Variants of a minibinder against RQC P-site tRNA stabilizing factor

The target is RQC P-site tRNA stabilizing factor, modelled with this sequence: MRIDKFLKVSRLVKRRTVAKEMADQGRVKVNDRVVKSSYDVKLGDVIEIGFGTKQLKARVLDLRETTKKAEASDLYELIN

The starting minibinder has this sequence: NEEERDEEEEEEFLEELRGMSALEQANELIEEMDASLRLMQNAASRRQYRRFLRRFRLDLEVLERVARESGDPRVRRAVREFRYRLANQ

Structure prediction before any mutation:
């Protein structure tokens, strides 16, 4: 699954086009490396995304291609 | 085309907001608007800048509506802060 899709499906980012551009501007890291929006996400990957003054760090738990809003947080766990 | 895709994403986003409280809606909008401003600041082209500026302005209009309907001073403050940030972009 592309990381831009994962970010949208997990609702870590609300719009896929925003997720795509954030990654392509170097605001998304996986396992401490900057990735492009086409990066193929793997289970256990640690994703880091920057939102202004906030940074979110999340470990990938599941790669379901579609989720209900209430289930979106099941795809990851927030970490430090 | 790019404009039709952007309109579909906006409609989807707004539909997801419908199920939320006013404060929850405002929080979602604030996150997206902050992201748009940062993407504009680092846009590689004038086209990308205008794309995210257009997105930001649409979200601001929704945030203004949330502020008016809820009467929440925290949402009104957020509107003022984003207007200031845009003016000083």
């Amino acid at each position: 699954m592309r990381i831009d899709k994962f970010l949208k499906v997990s609702r870590l980012v609300k719009r896929r086009t925003v997720a795509k551009e954030m990654a392509d501007q170097g605001r998304v890291k996986v396992n401490d490396r900057v990735v492009k929006s086409s990066y193929d996400v793997k289970l256990g990957d640690v994703i880091e995304i920057g939102f202004g003054t906030k940074q979110l760090k999340a470990r990938v738990l599941d790669l379901r291609e579609t989720t209900k809003k209430a289930e979106a947080s099941d795809l990851y766990e927030l970490i430090n | 085309n790019e404009e039709e895709r952007d309109e579909e994403e906006e409609e989807e986003f707004l539909e997801e907001l419908r199920g939320m409280s006013a404060l929850e809606q405002a929080n979602e909008l604030i996150e997206e608007m902050d992201a748009s401003l940062r993407l504009m600041q680092n846009a590689a082209s004038r086209r990308q800048y205008r794309r995210f500026l257009r997105r930001f302005r649409l979200d601001l209009e929704v945030l203004e509506r949330v502020a008016r309907e809820s009467g929440d001073p925290r949402v009104r403050r957020a509107v003022r802060e984003f207007r200031y940030r845009l003016a000083n972009q």

Nothing here was measured in a binding experiment; both the structures and the outcomes are computed predictions.

The first candidate, F13D/E16Y, scores below the starting design. Binder F13 lies against target K14 and R15, while binder E16 forms a salt bridge with target R11 and a backbone hydrogen bond with target K69. The mutations remove an aromatic surface and that bridging charge, and the model cannot place the variant reliably. The start remains the running best.

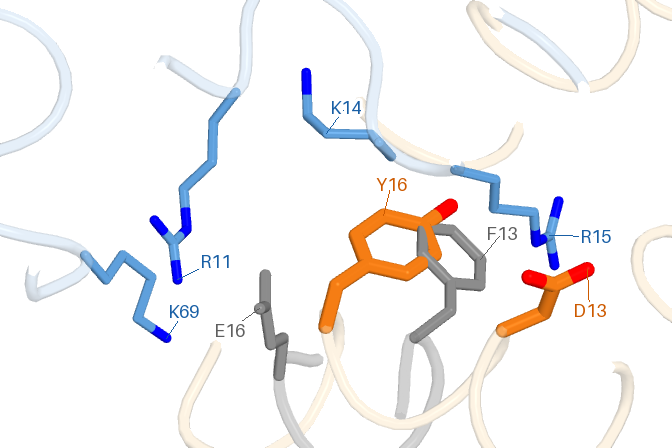
F13D/E16Y laid onto the earlier pose near target R11, K14, R15 and K69, with old side chains gray, new ones orange and target residues blue. Dashes in these pictures mark polar contacts in a single prediction; the text goes by what most predictions agree on, which may be fewer bonds.

Q48F/D59E is also predicted to be harmful. Binder Q48 only grazes target E21, but binder D59 pairs with target R15. Glutamate keeps the charge and adds a methylene, which may misalign that pair, though with no dependable pose the new phenylalanine cannot be ruled out as the cause.

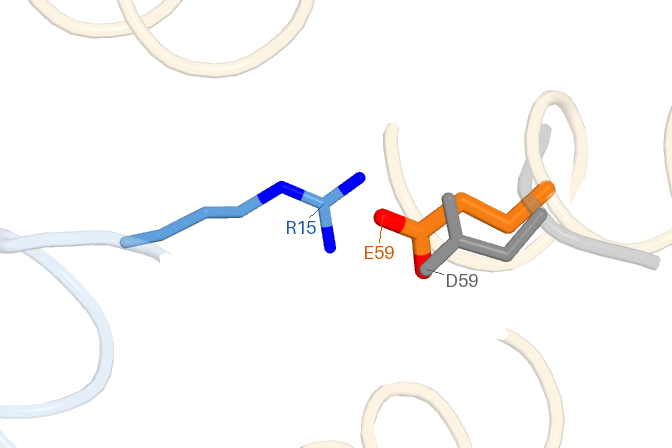
D59E superimposed on the earlier pose, beside target R15.

With E9T/D34M, the design scores below the start. Binder E9 hydrogen-bonds to both the backbone and side chain of target T17, whereas binder D34 just brushes target F51 and G52. The new complex is uncertain, but threonine may be too short to reproduce the glutamate's bonds.

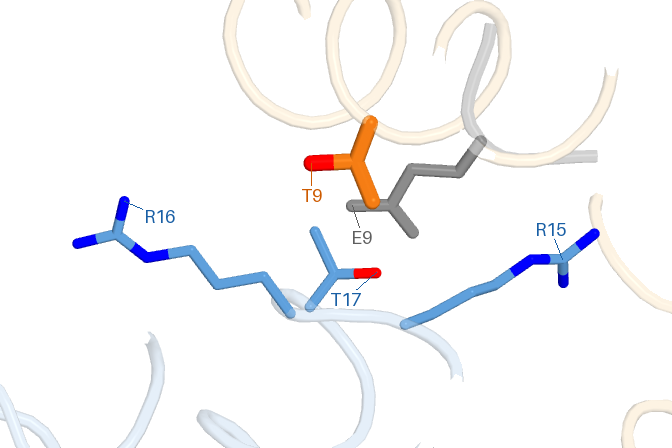
E9T with target R15, R16 and T17.

A35M scores far above the start and becomes the running best. The alanine, on binder helix 2, scarcely reaches target V18; methionine extends to target M22 and F51. Its flexible, nonpolar side chain probably fills space left open over this hydrophobic patch. Elsewhere, binder E9 gains a hydrogen bond to the backbone of target R16, and binder Q48 one to target E21. Binder R38 no longer sits close to the like charge of target R27, and binder E16 loses its bond to target K69.

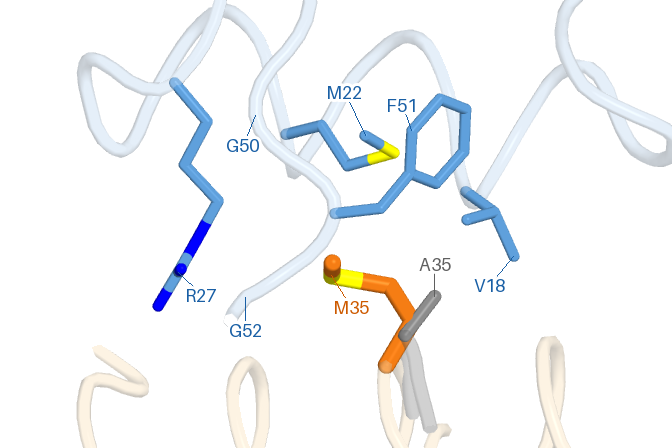
A35M among target V18, M22, R27 and F51.

Added to that design, E10A/R55K is predicted to be helpful, and both mutations are carried forward. Alanine gives up the salt bridge from binder E10 to target R15. Lysine at 55 behaves much as arginine does, bonding to target T17 while sitting near the positive charge of target R15. A salt bridge appears between binder E31 and target K14, but the contacts do not clearly explain the gain.

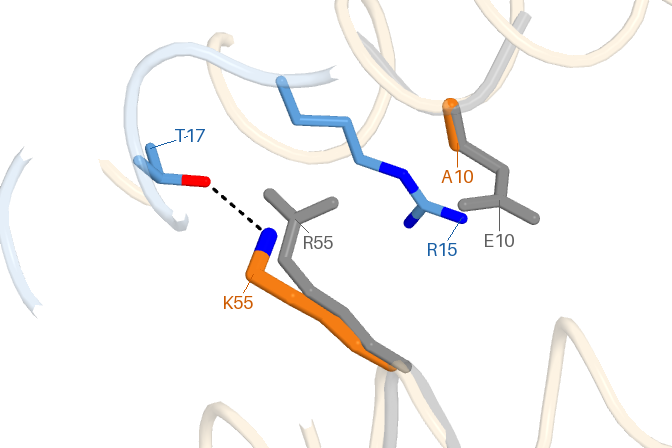
E10A/R55K with target R15 and T17.

R38I/D59Y falls far below the running best. Binder R38 rests on target G52, and tyrosine at 59 removes a charged partner of target R15. That lost salt bridge is a plausible cause, although no trustworthy pose emerges and the mutations are not separated.

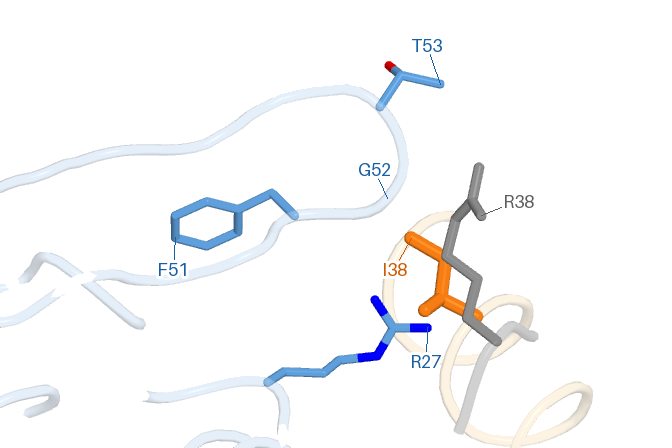
R38I near target R27, F51, G52 and T53.

The candidate E16Q/R38L is predicted to be harmful and is set aside. Neutral glutamine keeps only a glancing contact with target R11 in place of a salt bridge. At binder position 38, contact shifts from target G52 to target R27. The lost charge pair may outweigh whatever the leucine offers.

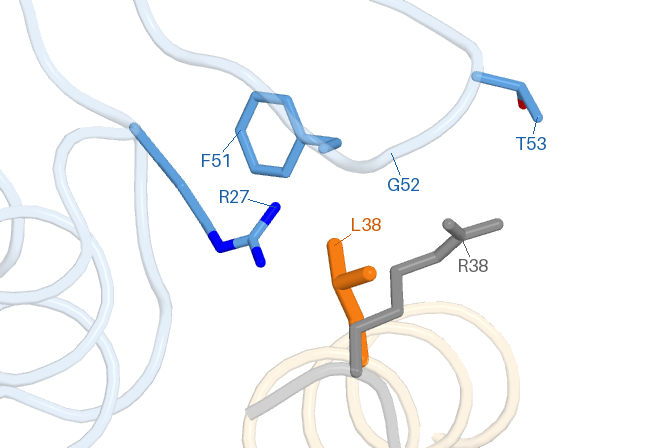
R38L near target R27, F51, G52 and T53.

E16K/E81R scores far below the running best. Binder E81, on helix 4, has no persistent contact with the target, while lysine at 16 puts a positive charge where an acid pairs with target R11. Repulsion is a reasonable guess in the absence of a reliable pose, and both mutations make the binder less negative against a basic surface.

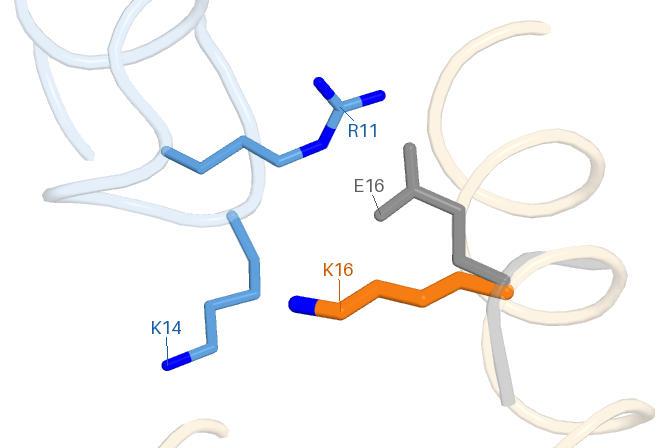
E16K overlaid on the earlier pose, with target R11 and K14.

E31N/R38V scores above the running best and takes its place. Binder position 31 trades salt bridges with target K14 and K54 for contact with target F51, and valine at 38 settles against target R27 and F51 instead of G52. Covering the aromatic ring may be worth more than those ion pairs, though neither mutation can take the credit alone. Binder E16 also regains its backbone bond with target K69, binder E32 bonds to the backbone of target K14, and binder K55 loses its bond to target T17.

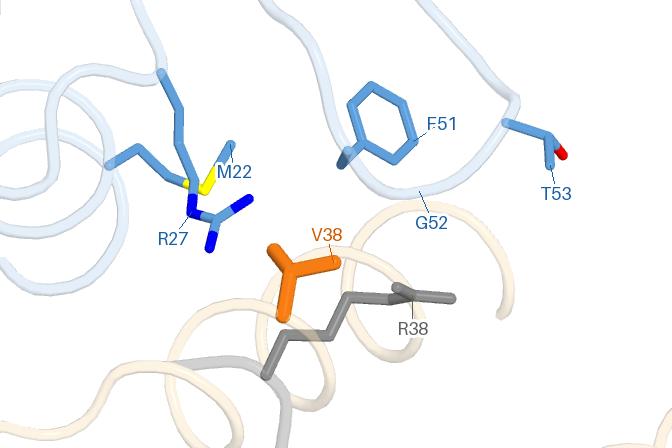
R38V among target M22, R27, F51 and G52.

On its own, F13N is predicted to be very harmful. The phenylalanine on binder helix 1 lies against target K14 and R15, whose long side chains offer a good deal of hydrocarbon despite their charged tips. A small, polar asparagine presumably cannot cover that surface, and the model no longer settles on a binding mode.

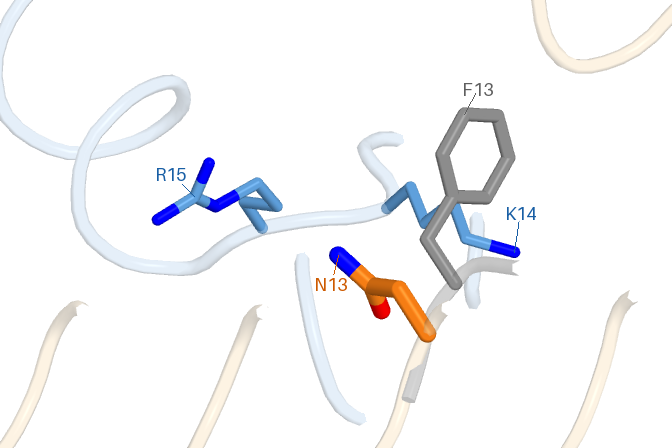
F13N beside target K14 and R15.

E9L/E16M lands far below the running best, with no reliable placement on the target. Leucine cannot accept the side-chain hydrogen bonds that binder E9 takes from target T17, and methionine cannot replace the salt bridge from binder E16 to target R11. Nonpolar side chains seem poorly suited to at least one of these sites.

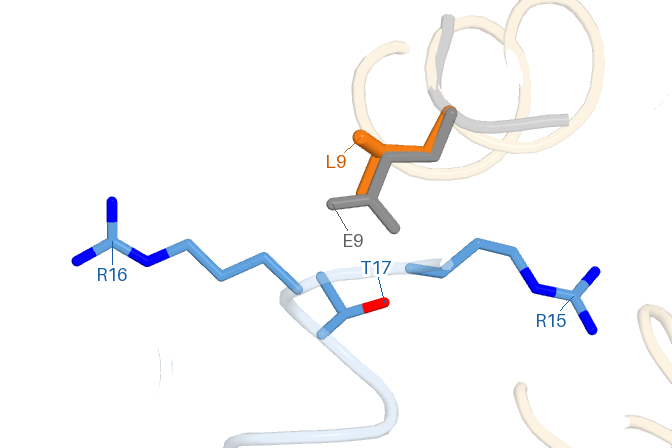
E9L laid onto the earlier pose, with target R15, R16 and T17.

A10F/F52Y is predicted to be harmless but brings no gain, so the running best stands. Phenylalanine at 10 just reaches target R15, where alanine has no lasting contact. On binder helix 3, F52 touches target V18 and E21, and tyrosine keeps only the E21 contact, apparently a tolerable change.

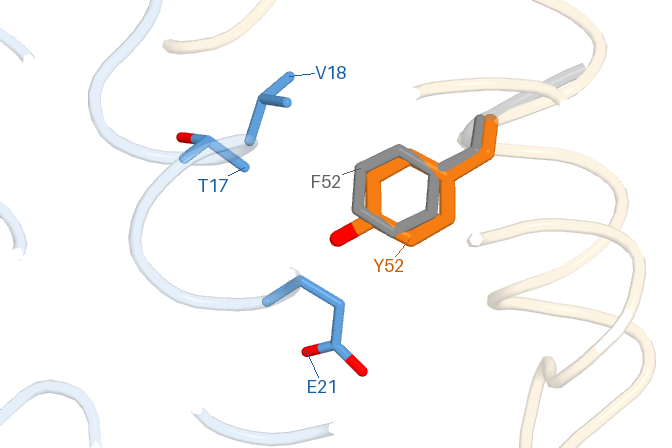
F52Y with target T17, V18 and E21.

F52Y/K55R scores about level with the running best and is not kept. The tyrosine again leans on target E21. Arginine at 55 does more than the lysine, lying against target R15 and V18 and forming a salt bridge with target E21, as binder R51 now does too. These gains may be offset by its like charge near target R15, and by the loss of contact between binder N31 and target F51 and between binder L39 and target V18.

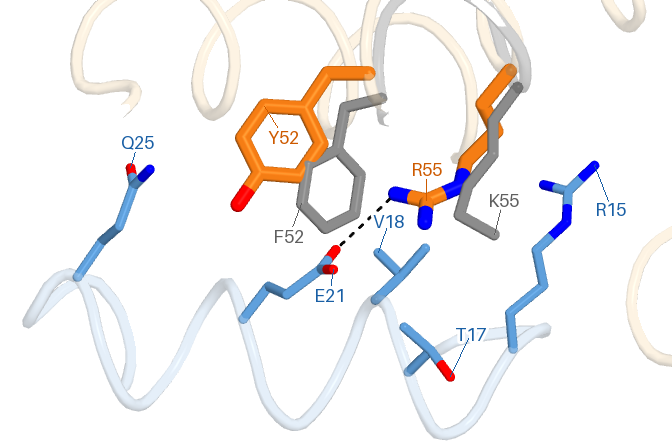
F52Y/K55R among target R15, T17, V18, E21 and Q25.

For E32R/N42Q, the predicted effect is very harmful. Binder E32 bonds to the backbone of target K14 and pairs with target R15, so arginine there would be expected to turn attraction into repulsion. Binder N42 makes a backbone hydrogen bond with target Q25, which glutamine might preserve. The charge reversal is the likelier culprit, but the pose is too uncertain to check.

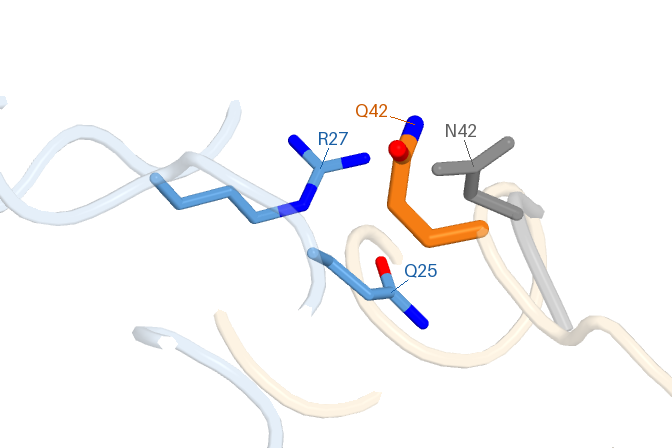
N42Q superimposed on the earlier pose, near target Q25 and R27.

A43S/F52V scores far below the running best. Serine in the binder loop skims target Q25 just as alanine does, but valine at 52 loses hold of target V18 and E21. Binder E16 also lets go of target K69, and binder E32 of the target K14 backbone. Since tyrosine is tolerated, position 52 seems to need the reach of a large ring.

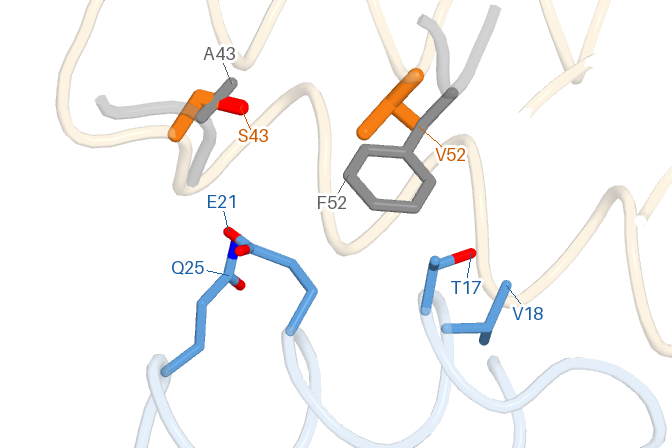
A43S/F52V with target T17, V18, E21 and Q25.

The pair N31E/D59W is predicted to be strongly harmful. It replaces the asparagine lying on target F51 and puts a bulky, neutral ring where binder D59 pairs with target R15, and no credible complex results. Earlier designs dock with glutamate at 31, so suspicion falls mainly on the tryptophan.

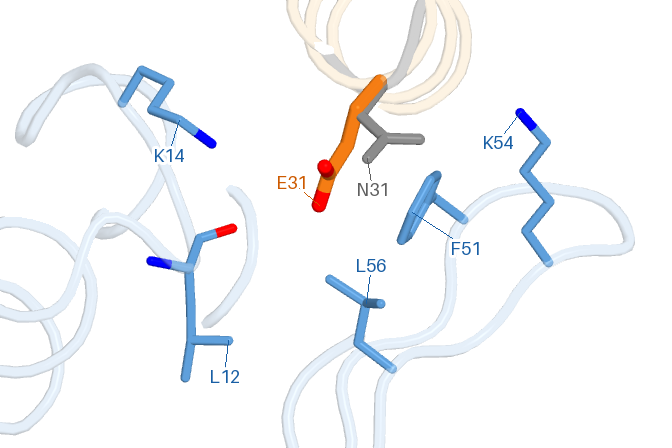
N31E overlaid on the earlier pose, near target K14, F51 and K54.

N31D/L39F comes in far below the running best. Aspartate at 31 leaves target F51 and hardly meets target K54. Phenylalanine at 39 keeps the leucine's contacts with target V18, E21 and M22 and the backbone bond with target Q25, but no longer nestles against that glutamine. Binder E32 and E16 loosen from target K14 and K69 respectively, and binder K55 approaches the like charge of target R15. The larger ring may be shifting the interface, though the aspartate could contribute as well.

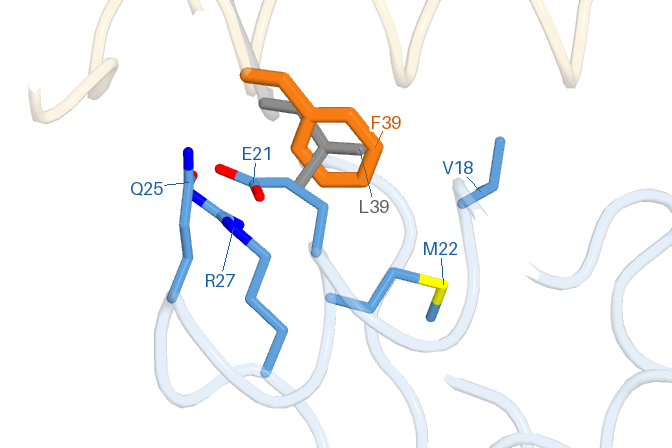
L39F among target V18, E21, M22, Q25 and R27.

R51H/D59N is predicted to be very harmful, and its binding mode is unresolved. Binder R51 has only a marginal contact with target T17, whereas binder D59 pairs with target R15. Asparagine has nearly the shape of aspartate without the charge, which suggests that the charge matters here.

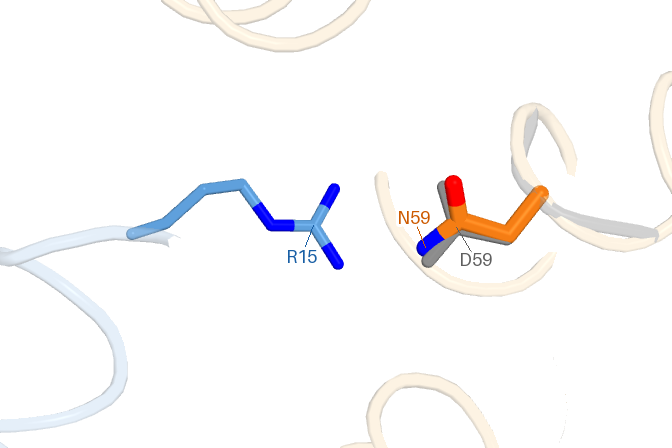
D59N laid onto the earlier pose, beside target R15.

The best design overall carries E10A/E31N/A35M/R38V/R55K, scores far above the start and has a confidently predicted interface. Its sequence is: NEEERDEEEAEEFLEELRGMSALEQANELINEMDMSLVLMQNAASRRQYRRFLRKFRLDLEVLERVARESGDPRVRRAVREFRYRLANQ

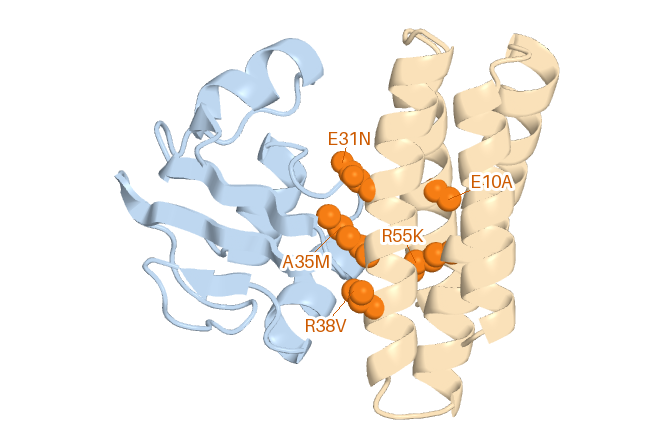
The whole final complex, with the target pale blue, the binder pale orange and the side chains that differ from the start as orange spheres.

The predictions favor a binder whose helix 2 covers the target's hydrophobic patch. Methionine at 35, the only mutation shown to help by itself, reaches target V13, V18, M22 and F51 in the final model. Around it, the favored binder residues are a neutral N31 and a compact V38 against target F51, leucine at 39 over target V18 and M22, and phenylalanine or tyrosine at 52.

Along the target's basic stretch, the predictions favor an aromatic ring at binder position 13, surrounded by acids: binder E12 for target K8, binder E16 for target R11, binder E28 and E32 for target K14 and R15, and binder D59 for target R15. Binder E9 adds hydrogen bonds to target T17, and binder D34 pairs with target K54, while the acids at 10 and 31 are dispensable. The changes to avoid are shrinking the rings at binder positions 13 and 52, enlarging 39, and replacing the acids at 9, 16, 32 and 59, even with glutamate at 59. Apart from position 13, these cautions rest on paired mutations and are correspondingly less certain.